# Designing a minibinder for a Devosia PIN domain protein

The target was a PIN domain-containing protein from an unclassified Devosia, and the sequence used may cover just one domain of it.

Target sequence: MLGVDTNVLVRFFVRDDEDQFSQAERLIGGAGSGTLFISPIVMVELNWVLRRVYRYSRQEVMDVLQGMTEFRQFQLGKREMITEALSLASASGVDFSDALIALLDREAGCTATVTFDVRALRLEQMLAVGEALN

Starting binder, 85 residues: MSELERRVARADREVRRRLRELARELRGKSPAERKRLIRERIDEVDRLLAEVREDAEDDPRAFDRVEYLGFWFKMMARRDGREQQ

Predicted structure:
Amino acid sequence: MLGVDTNVLVRFFVRDDEDQFSQAERLIGGAGSGTLFISPIVMVELNWVLRRVYRYSRQEVMDVLQGMTEFRQFQLGKREMITEALSLASASGVDFSDALIALLDREAGCTATVTFDVRALRLEQMLAVGEALN
Amino acid sequence: MSELERRVARADREVRRRLRELARELRGKSPAERKRLIRERIDEVDRLLAEVREDAEDDPRAFDRVEYLGFWFKMMARRDGREQQ
């Protein structure tokens, strides 16, 4: 089983380097079921890179991440939590990474995740910093 | 080469041909039209692959190849739908 770094996925999805795209395609296309490990950190980093560097819309990134959960050759770290984060982000309009932070914090026993981000407050786990100070 | 391997190879060529055709169909379309067309072509490829996938259920390498083709088409079609004006 091989771990896959974020830049390999970027080359494959974005195809901004033909040689590295070809190598990524050979790696991913030749993989057996569950043989490519994708860390939750890589999922978060990919979300950020596609949004901020490549200017993917929120929905375009969500489509990529969702496709990754459906691809059996990817062994996703924390697969069930990743899937839940995608569902929450889709339903509420929050960013995938904020949803995942909230779920990780809940798993750790946090009663809430404090934030200044108004959009993130759509999630039940999220709490405004001002509210937490009361 | 087994009959299953030949069917998978034909599916591979057909899926790649459909992507090239879709790239041409996307030209001049509005964003809404592109999204609809991409969804339609993804559904068509999924149906095409479903028959081959069923025959490949007992052959892990063929099955994995078919699963990749579906994933590949979806991701490449969505990327092509983002192409600049």
């Amino acid at each position: 089983m091989l771990g896959v770094d974020t830049n390999v996925l970027v080359r494959f999805f974005v195809r901004d380097d033909e040689d590295q795209f070809s190598q990524a395609e050979r790696l991913i296309g030749g993989a057996g079921s569950g043989t490519l490990f994708i860390s939750p950190i890589v999922m978060v980093e990919l979300n950020w890179v596609l949004r901020r560097v490549y200017r993917y819309s929120r929905q375009e990134v969500m489509d990529v991440l969702q496709g990754m959960t459906e691809f059996r050759q990817f062994q996703l770290g924390k697969r069930e939590m990743i899937t839940e984060a995608l569902s929450l982000a889709s339903a509420s309009g929050v960013d995938f990474s904020d949803a995942l932070i909230a779920l990780l914090d809940r798993e750790a026993g946090c009663t809430a995740t404090v934030t200044f981000d108004v959009r993130a407050l759509r999630l039940e786990q999220m709490l405004a910093v001002g509210e937490a100070l009361n | 080469m087994s009959e299953l391997e030949r069917r998978v190879a034909r599916a591979d060529r057909e899926v790649r041909r459909r992507l090239r055709e879709l790239a041409r169909e996307l030209r001049g379309k509005s964003p809404a039209e592109r999204k609809r067309l991409i969804r339609e072509r993804i559904d068509e490829v999924d149906r095409l692959l479903a028959e081959v996938r069923e025959d490949a259920e007992d052959d892990p390498r063929a099955f994995d190849r078919v699963e990749y083709l579906g994933f590949w088409f979806k991701m490449m079609a969505r990327r092509d739908g983002r192409e600049q004006q």

The site on the target was largely helical, with a hydrophobic patch around Phe12, Phe13, Phe21 and Phe71. Charged residues bordered it, including Arg15, Glu25, Glu60, Asp63, Glu70 and Arg72. The binder approached mainly through its third helix.

All complexes were computer models, so the structures and binding outcomes here are predictions, not measurements. Mutations always refer to the binder, and each design was built on and compared with the working design, the best one up to that point.

## The binder's third helix and its scaffold

The first design combined E40K, M76Q and E83L, and predicted binding stayed put. Binder Met76, in helix 3, had rested against target Phe12 and Phe21. Glutamine kept the Phe21 contact and exchanged the other for a hydrogen bond to target Arg15, plausibly an even trade. Positions 40 and 83 had no lasting contact with the target. The starting sequence remained the working design.

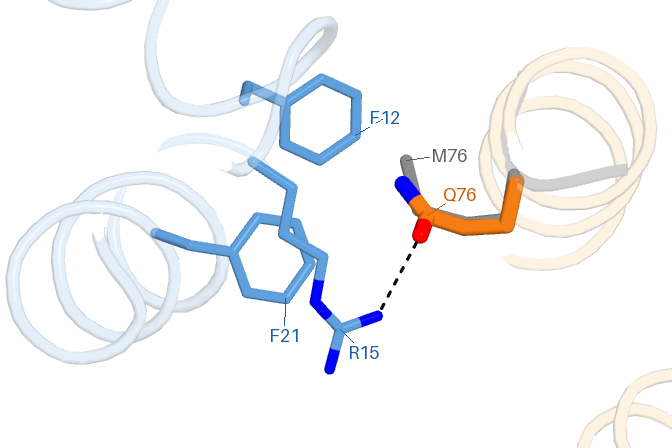
M76Q beside target Phe12, Arg15 and Phe21, with the old side chain in gray, the new one in orange and target residues in blue. Each close-up shows one of several predicted models, with close polar atoms joined by dashes; the text follows the consensus of the predictions, so the two can differ.

Together, R16E, Y68F and R82L were a large predicted loss for binding. The complex could not be modelled reliably, leaving only the old contacts to reason from. Binder Arg16, in helix 1, had formed a salt bridge with target Glu25, and binder Tyr68 had hydrogen bonded to the same residue. Binder Arg82 had paired with target Glu60. Each mutation removed a partner for an acidic group, and Glu16 may have added repulsion, but their shares could not be separated.

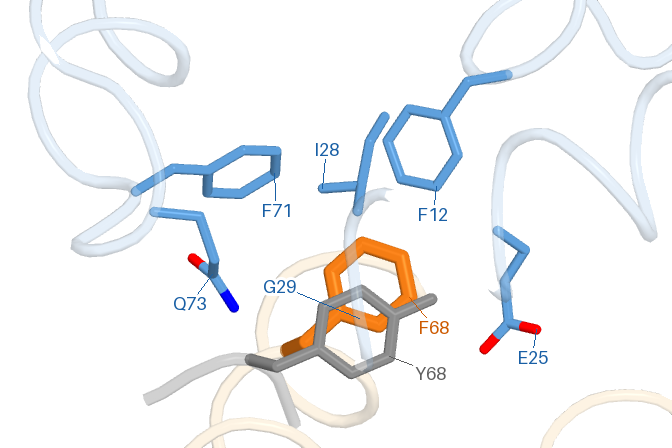
Y68F with target Phe12, Glu25, Ile28, Gly29, Phe71 and Gln73.

Carrying S30T, the binder was predicted to bind like the working design. Neither serine nor threonine engaged the target from this loop, so the extra methyl group probably had little to affect. It was not kept at this stage.

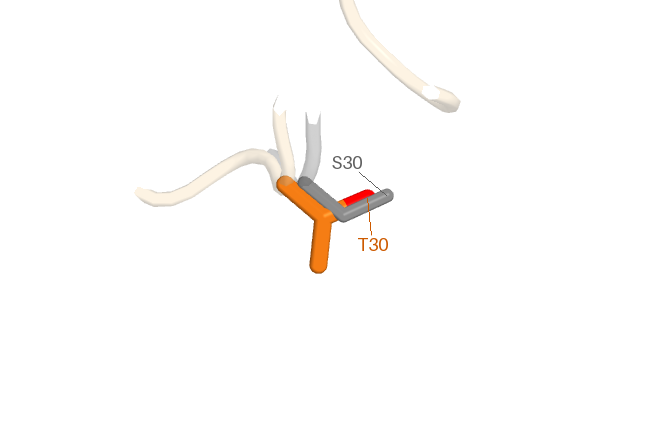
S30T, with no target residue near enough to draw.

The predicted effect of Y68N was much weaker binding, and the model gave no dependable placement of the binder. The ring of binder Tyr68 had lain against target Phe12, Ile28, Gly29 and Phe71 while the residue hydrogen bonded to Glu25. Asparagine is polar too, but presumably too short to fill that space or reach the same partner. Made alone, this mutation showed how much the prediction depended on position 68.

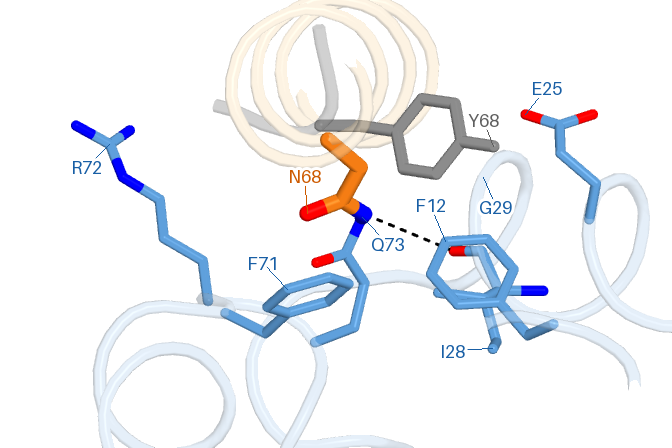
Y68N among target Phe12, Glu25, Ile28, Gly29, Phe71, Arg72 and Gln73.

Engineered into the working design, D64N, Y68R and R78W sharply loosened predicted binding, again leaving the binder's position uncertain. Binder Asp64 had formed a salt bridge with target Arg72, which neutral asparagine cannot do. Arginine at 68 put a charge where a ring had met hydrophobic residues, and tryptophan at 78 added bulk where binder Arg78 had touched target Asp63. Given the Y68N result, losing the tyrosine may have been enough.

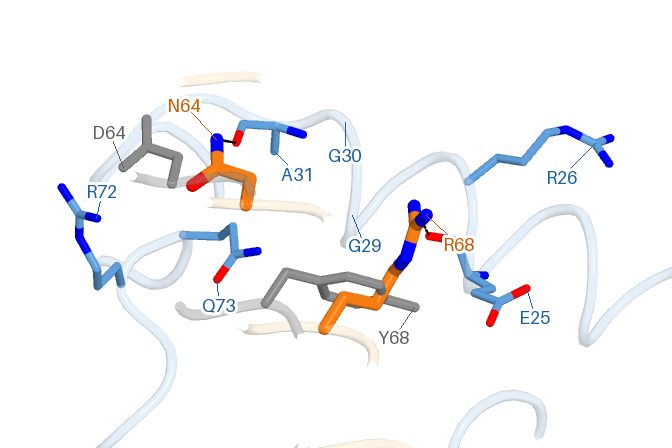
Y68R and D64N near target Glu25, Arg26, Gly29, Arg72 and Gln73.

What R61A did to predicted binding was essentially nothing, and it was left out. Binder Arg61 sat in helix 3 without a persistent target contact, as did the alanine. The salt bridge from binder Asp64 to target Arg72 disappeared in this model, suggesting that this particular pairing was dispensable.

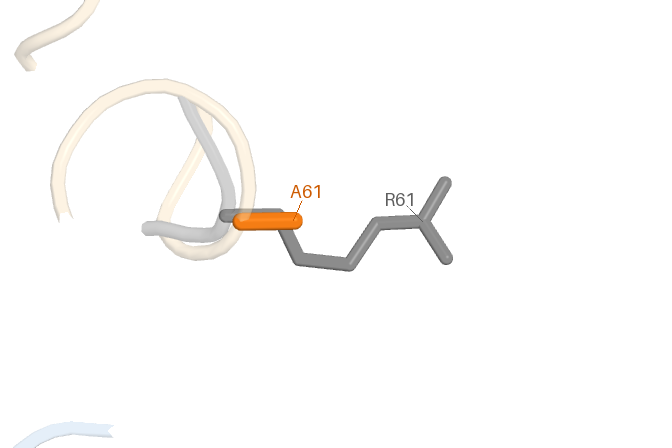
R61A, with no target residue within drawing range.

With D64L, M75I and R78K, predicted binding went down steeply, and no trustworthy complex emerged. Besides its salt bridge, binder Asp64 had touched target Gly32 and hydrogen bonded to the Ser33 backbone, a bond that a leucine side chain cannot make. Branched isoleucine might also have fitted poorly where binder Met75 had met target Phe13. Lysine at 78 conserved the charge near target Asp63. No one mutation could be blamed.

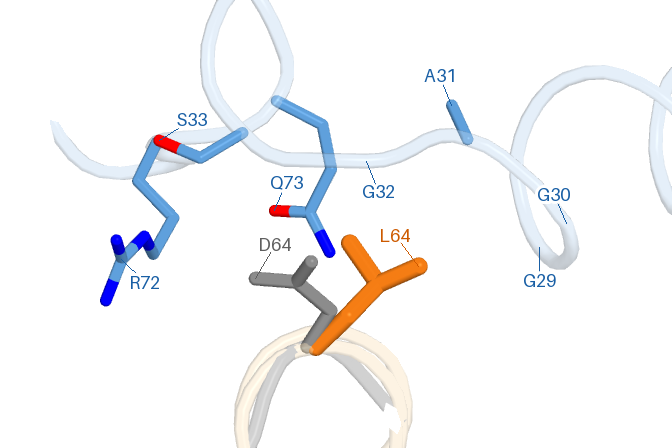
D64L, overlaid on the earlier design's pose, near target Gly29, Gly32, Ser33, Arg72 and Gln73.

## Around the target's aromatic patch

The combination of S30T, M76Q and R78L was a predicted gain for binding. Binder Gln76 hydrogen bonded to target Arg15 and the Phe12 backbone while still touching Phe21, and binder Met75 now reached target Phe12. Leucine at 78 lay against target Asp63 as arginine had, and Thr30 stayed clear of the target.

Since S30T and M76Q had each appeared in a neutral design, R78L is a tempting explanation. It was never tested alone, though, and its contacts offered no clear reason, so the credit belongs to the set. All three mutations entered the working design.

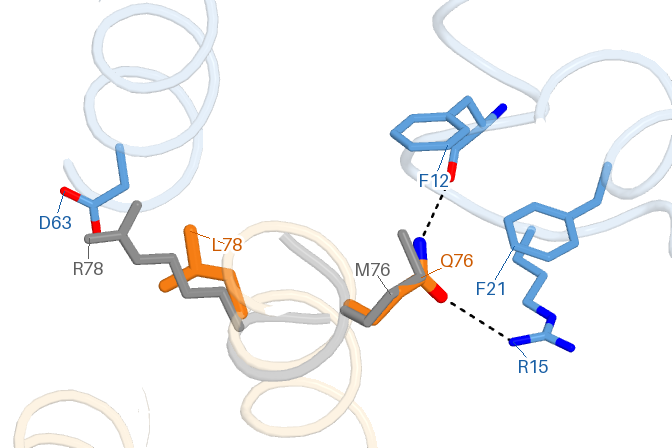
M76Q and R78L with target Phe12, Arg15, Phe21 and Asp63.

Carrying W72F, the binder was predicted to bind better than the working design. Binder Trp72 had touched target Phe12 and donated a hydrogen bond to Glu25. Phenylalanine gave up that bond but lay against both residues. Binder Tyr68 also settled against target Glu25 and made the hydrogen bond seen in the starting model. The smaller ring may have left the tyrosine more room, so dropping a hydrogen bond need not be costly when a neighbour can serve the same partner. W72F was carried forward.

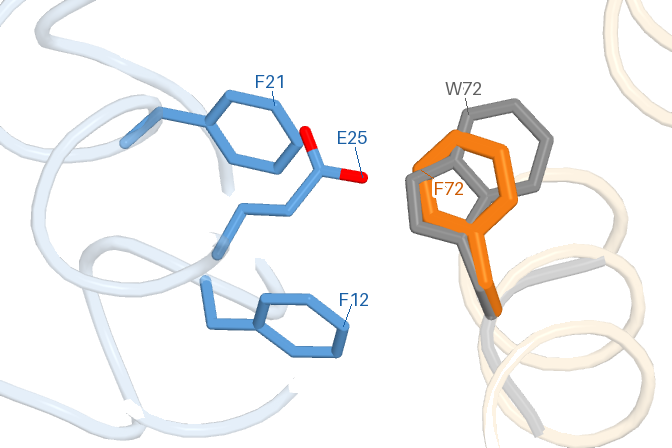
W72F beside target Phe12, Phe21 and Glu25.

The expected effect of F71I, M75N and R79K was far weaker binding. Binder Phe71 had nestled among target Phe12, Phe13, Gly67, Phe71 and Phe74, whereas isoleucine reached only Glu70 and Phe71. Asparagine at 75 lost methionine's contacts with target Phe12 and Phe13. Lysine at 79 still touched target Val14 but lacked arginine's hydrogen bond to its backbone. Poorer coverage of the aromatic patch probably mattered, although no mutation was isolated.

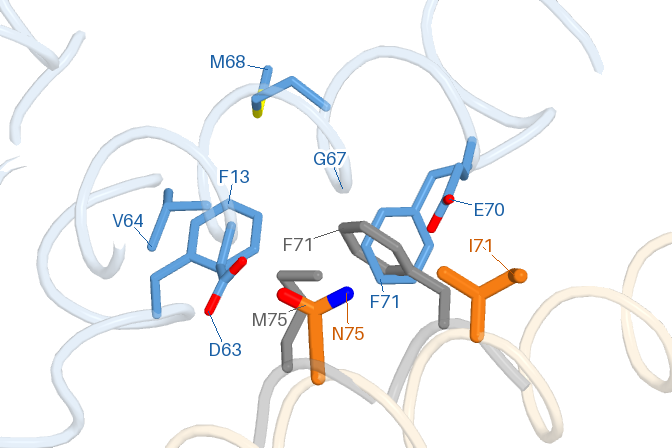
F71I and M75N with target Phe13, Val64, Gly67, Met68, Glu70 and Phe71.

## The binder's C-terminal end and the interface rim

Introduced together, D43G, V52T and Q85R preserved predicted binding. Positions 43 and 52, in the binder's second helix, were not in steady contact with the target. At the C terminus, arginine formed a salt bridge with target Glu60 where glutamine had made no lasting contact. That brought no net benefit, and none of the mutations was retained.

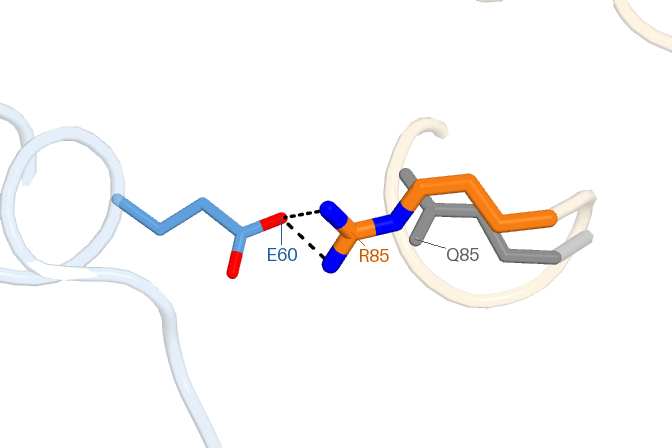
Q85R and target Glu60.

The G70A variant did essentially nothing to predicted binding and was set aside. Alanine generally suits a helix better than glycine, but neither residue engaged the target from this spot in helix 3, and any added stability did not show in the outcome.

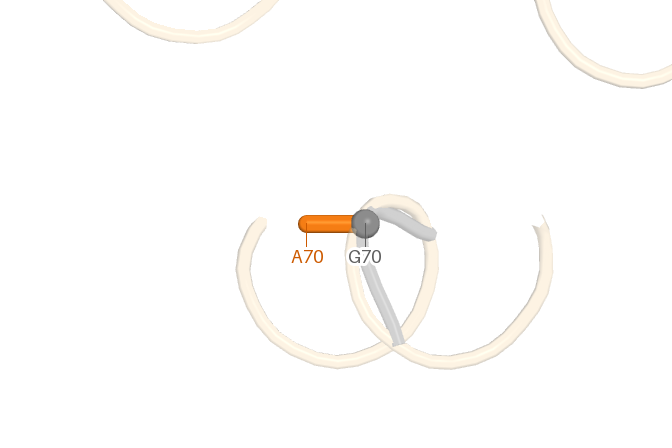
G70A, with no target residue close enough to appear.

With R16Y, E67I and F72W, predicted binding dropped a long way. Tyrosine at 16 lost the salt bridge to target Glu25. Binder Glu67 had only grazed the target around Arg72, and isoleucine sat against that arginine with no charge to complement it. Tryptophan at 72 regained its hydrogen bond to target Glu25 and touched Phe12 and Phe21. Reversing W72F probably contributed, but the other mutations may have added to the cost.

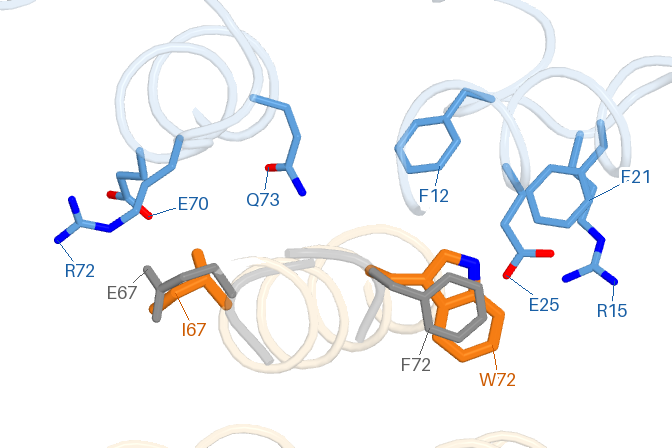
F72W and E67I near target Phe12, Phe21, Glu25, Glu70 and Arg72.

R79Y was a predicted loss for binding. Like the arginine it replaced, tyrosine touched target Val14 and Arg15 and hydrogen bonded to the Val14 backbone, and it also reached Phe13 and Tyr56. However, binder Arg82 lost its salt bridge to target Glu60. The ring may have disturbed this end of the helix, though the contacts did not settle the cause. A larger footprint did not mean a better design.

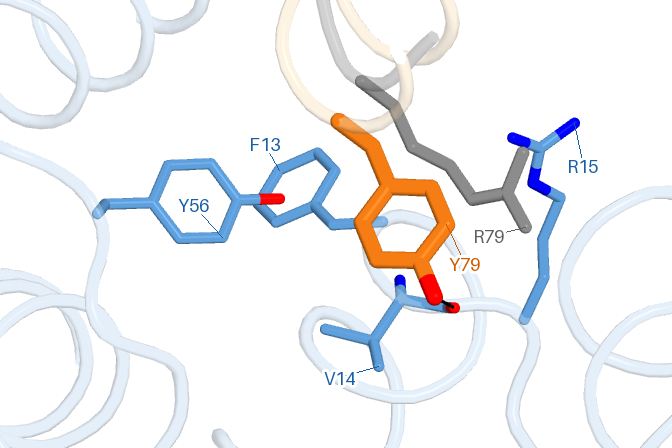
R79Y among target Phe13, Val14, Arg15 and Tyr56.

Carrying R16K, Q76V and R79F, the binder was predicted to bind far worse than the working design. Lysine at 16 kept the charge but not the salt bridge to target Glu25. Valine at 76 merely brushed target Arg15, without glutamine's hydrogen bonds. Phenylalanine at 79 met target Phe13, Val14, Leu50 and Tyr56 but lost the bond to the Val14 backbone. The added hydrophobic contact, and a new salt bridge from binder Asp80 to target Arg15, apparently could not offset these combined losses.

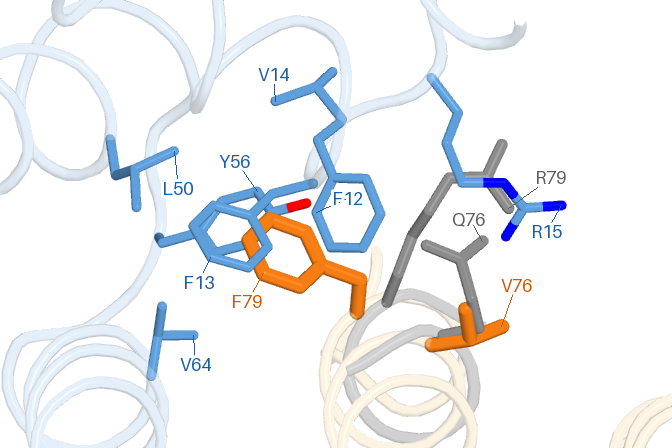
R79F and Q76V with target Phe12, Phe13, Val14, Arg15, Leu50 and Tyr56.

The predicted effect of Q85R alone was neither stronger nor weaker binding, so it was not adopted. The salt bridge to target Glu60 formed again. An exposed pair at a flexible chain end may be worth little, especially when binder Arg82 already served that glutamate in the working design.

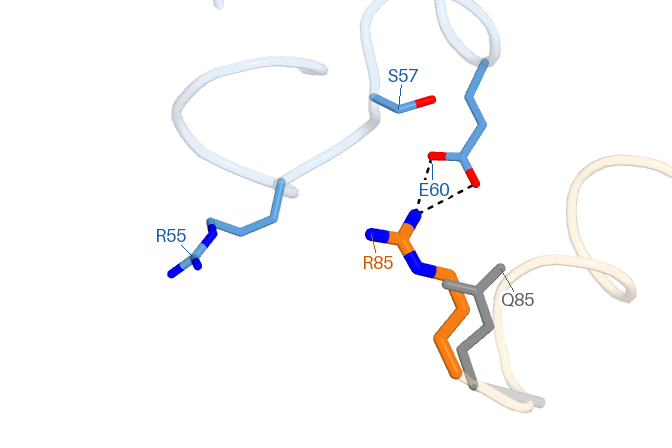
Q85R near target Arg55, Ser57 and Glu60.

Built into the working design, L19I, E51R and F72W loosened predicted binding. Only position 72 was in steady contact with the target. Tryptophan hydrogen bonded to target Glu25, while binder Tyr68 lost both its bond and its packing there, and binder Gln76 lost its bond to the target Phe12 backbone. This largely mirrored W72F and supported the idea that tryptophan competed with the tyrosine, though indirect effects from the other mutations remained possible.

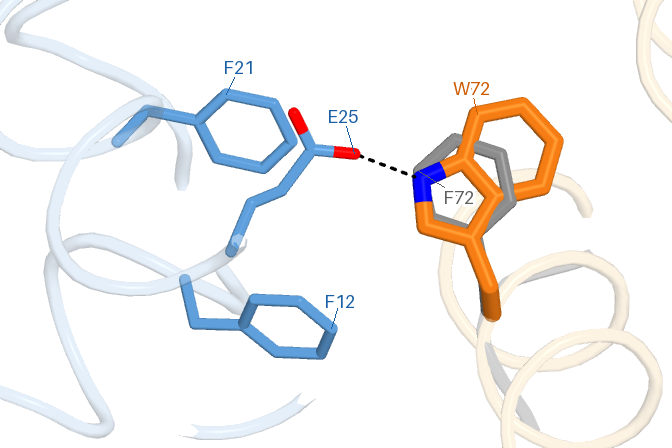
F72W next to target Phe12, Phe21 and Glu25.

The variant with I38V, E57K and Q85R left predicted binding essentially unchanged. Binder positions 38 and 57, in helix 2, did not engage the target. Binder Arg85 added a hydrogen bond to the target Arg55 backbone alongside its Glu60 salt bridge, again without a net gain. These mutations were not kept.

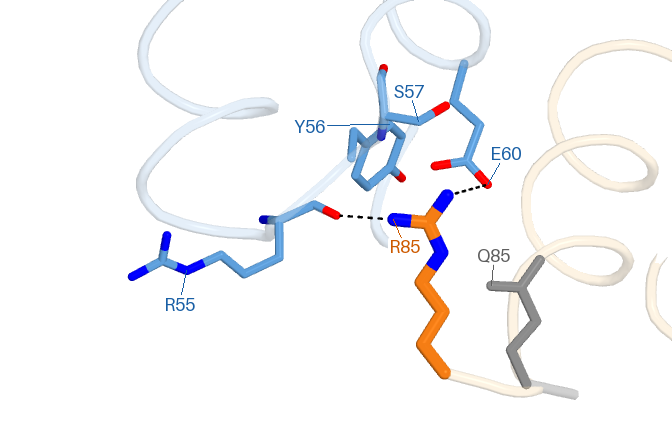
Q85R with target Arg55, Tyr56, Ser57 and Glu60.

## What the target wants from a binder

The best design overall carried S30T, W72F, M76Q and R78L. Its interface was modelled with confidence, and it was predicted to bind better than the starting sequence.

Final binder: MSELERRVARADREVRRRLRELARELRGKTPAERKRLIRERIDEVDRLLAEVREDAEDDPRAFDRVEYLGFFFKMQALRDGREQQ

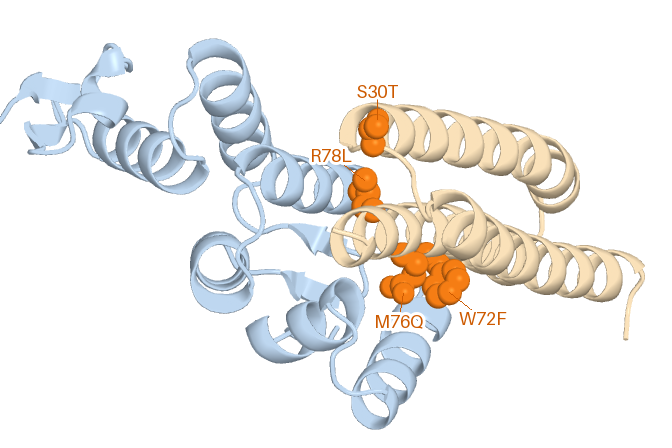
The final complex, with the target in pale blue, the binder in pale orange and side chains that differ from the start as orange spheres.

The predictions favored a helix presenting an aromatic and hydrophobic face to the target's phenylalanine patch. The clearest evidence was for binder Tyr68, which combined ring packing with a hydrogen bond to target Glu25, and for phenylalanine over tryptophan at 72. Binder Phe71 and Met75 completed that face, though they were only changed alongside other residues.

Around it, the models favored polar side chains with suitable reach: binder Arg16 for target Glu25, Asp64 for the target loop at Ser33, Gln76 for target Arg15 and the Phe12 backbone, Arg79 for the target Val14 backbone, and Arg82 for target Glu60. Apart from Arg79, these preferences rested on grouped mutations, as did leucine at 78.

The predictions argued against shrinking Tyr68, thinning the hydrophobic face, or putting an aromatic ring at 79. Mutations away from the interface and an extra salt bridge at the C terminus offered no clear predicted benefit.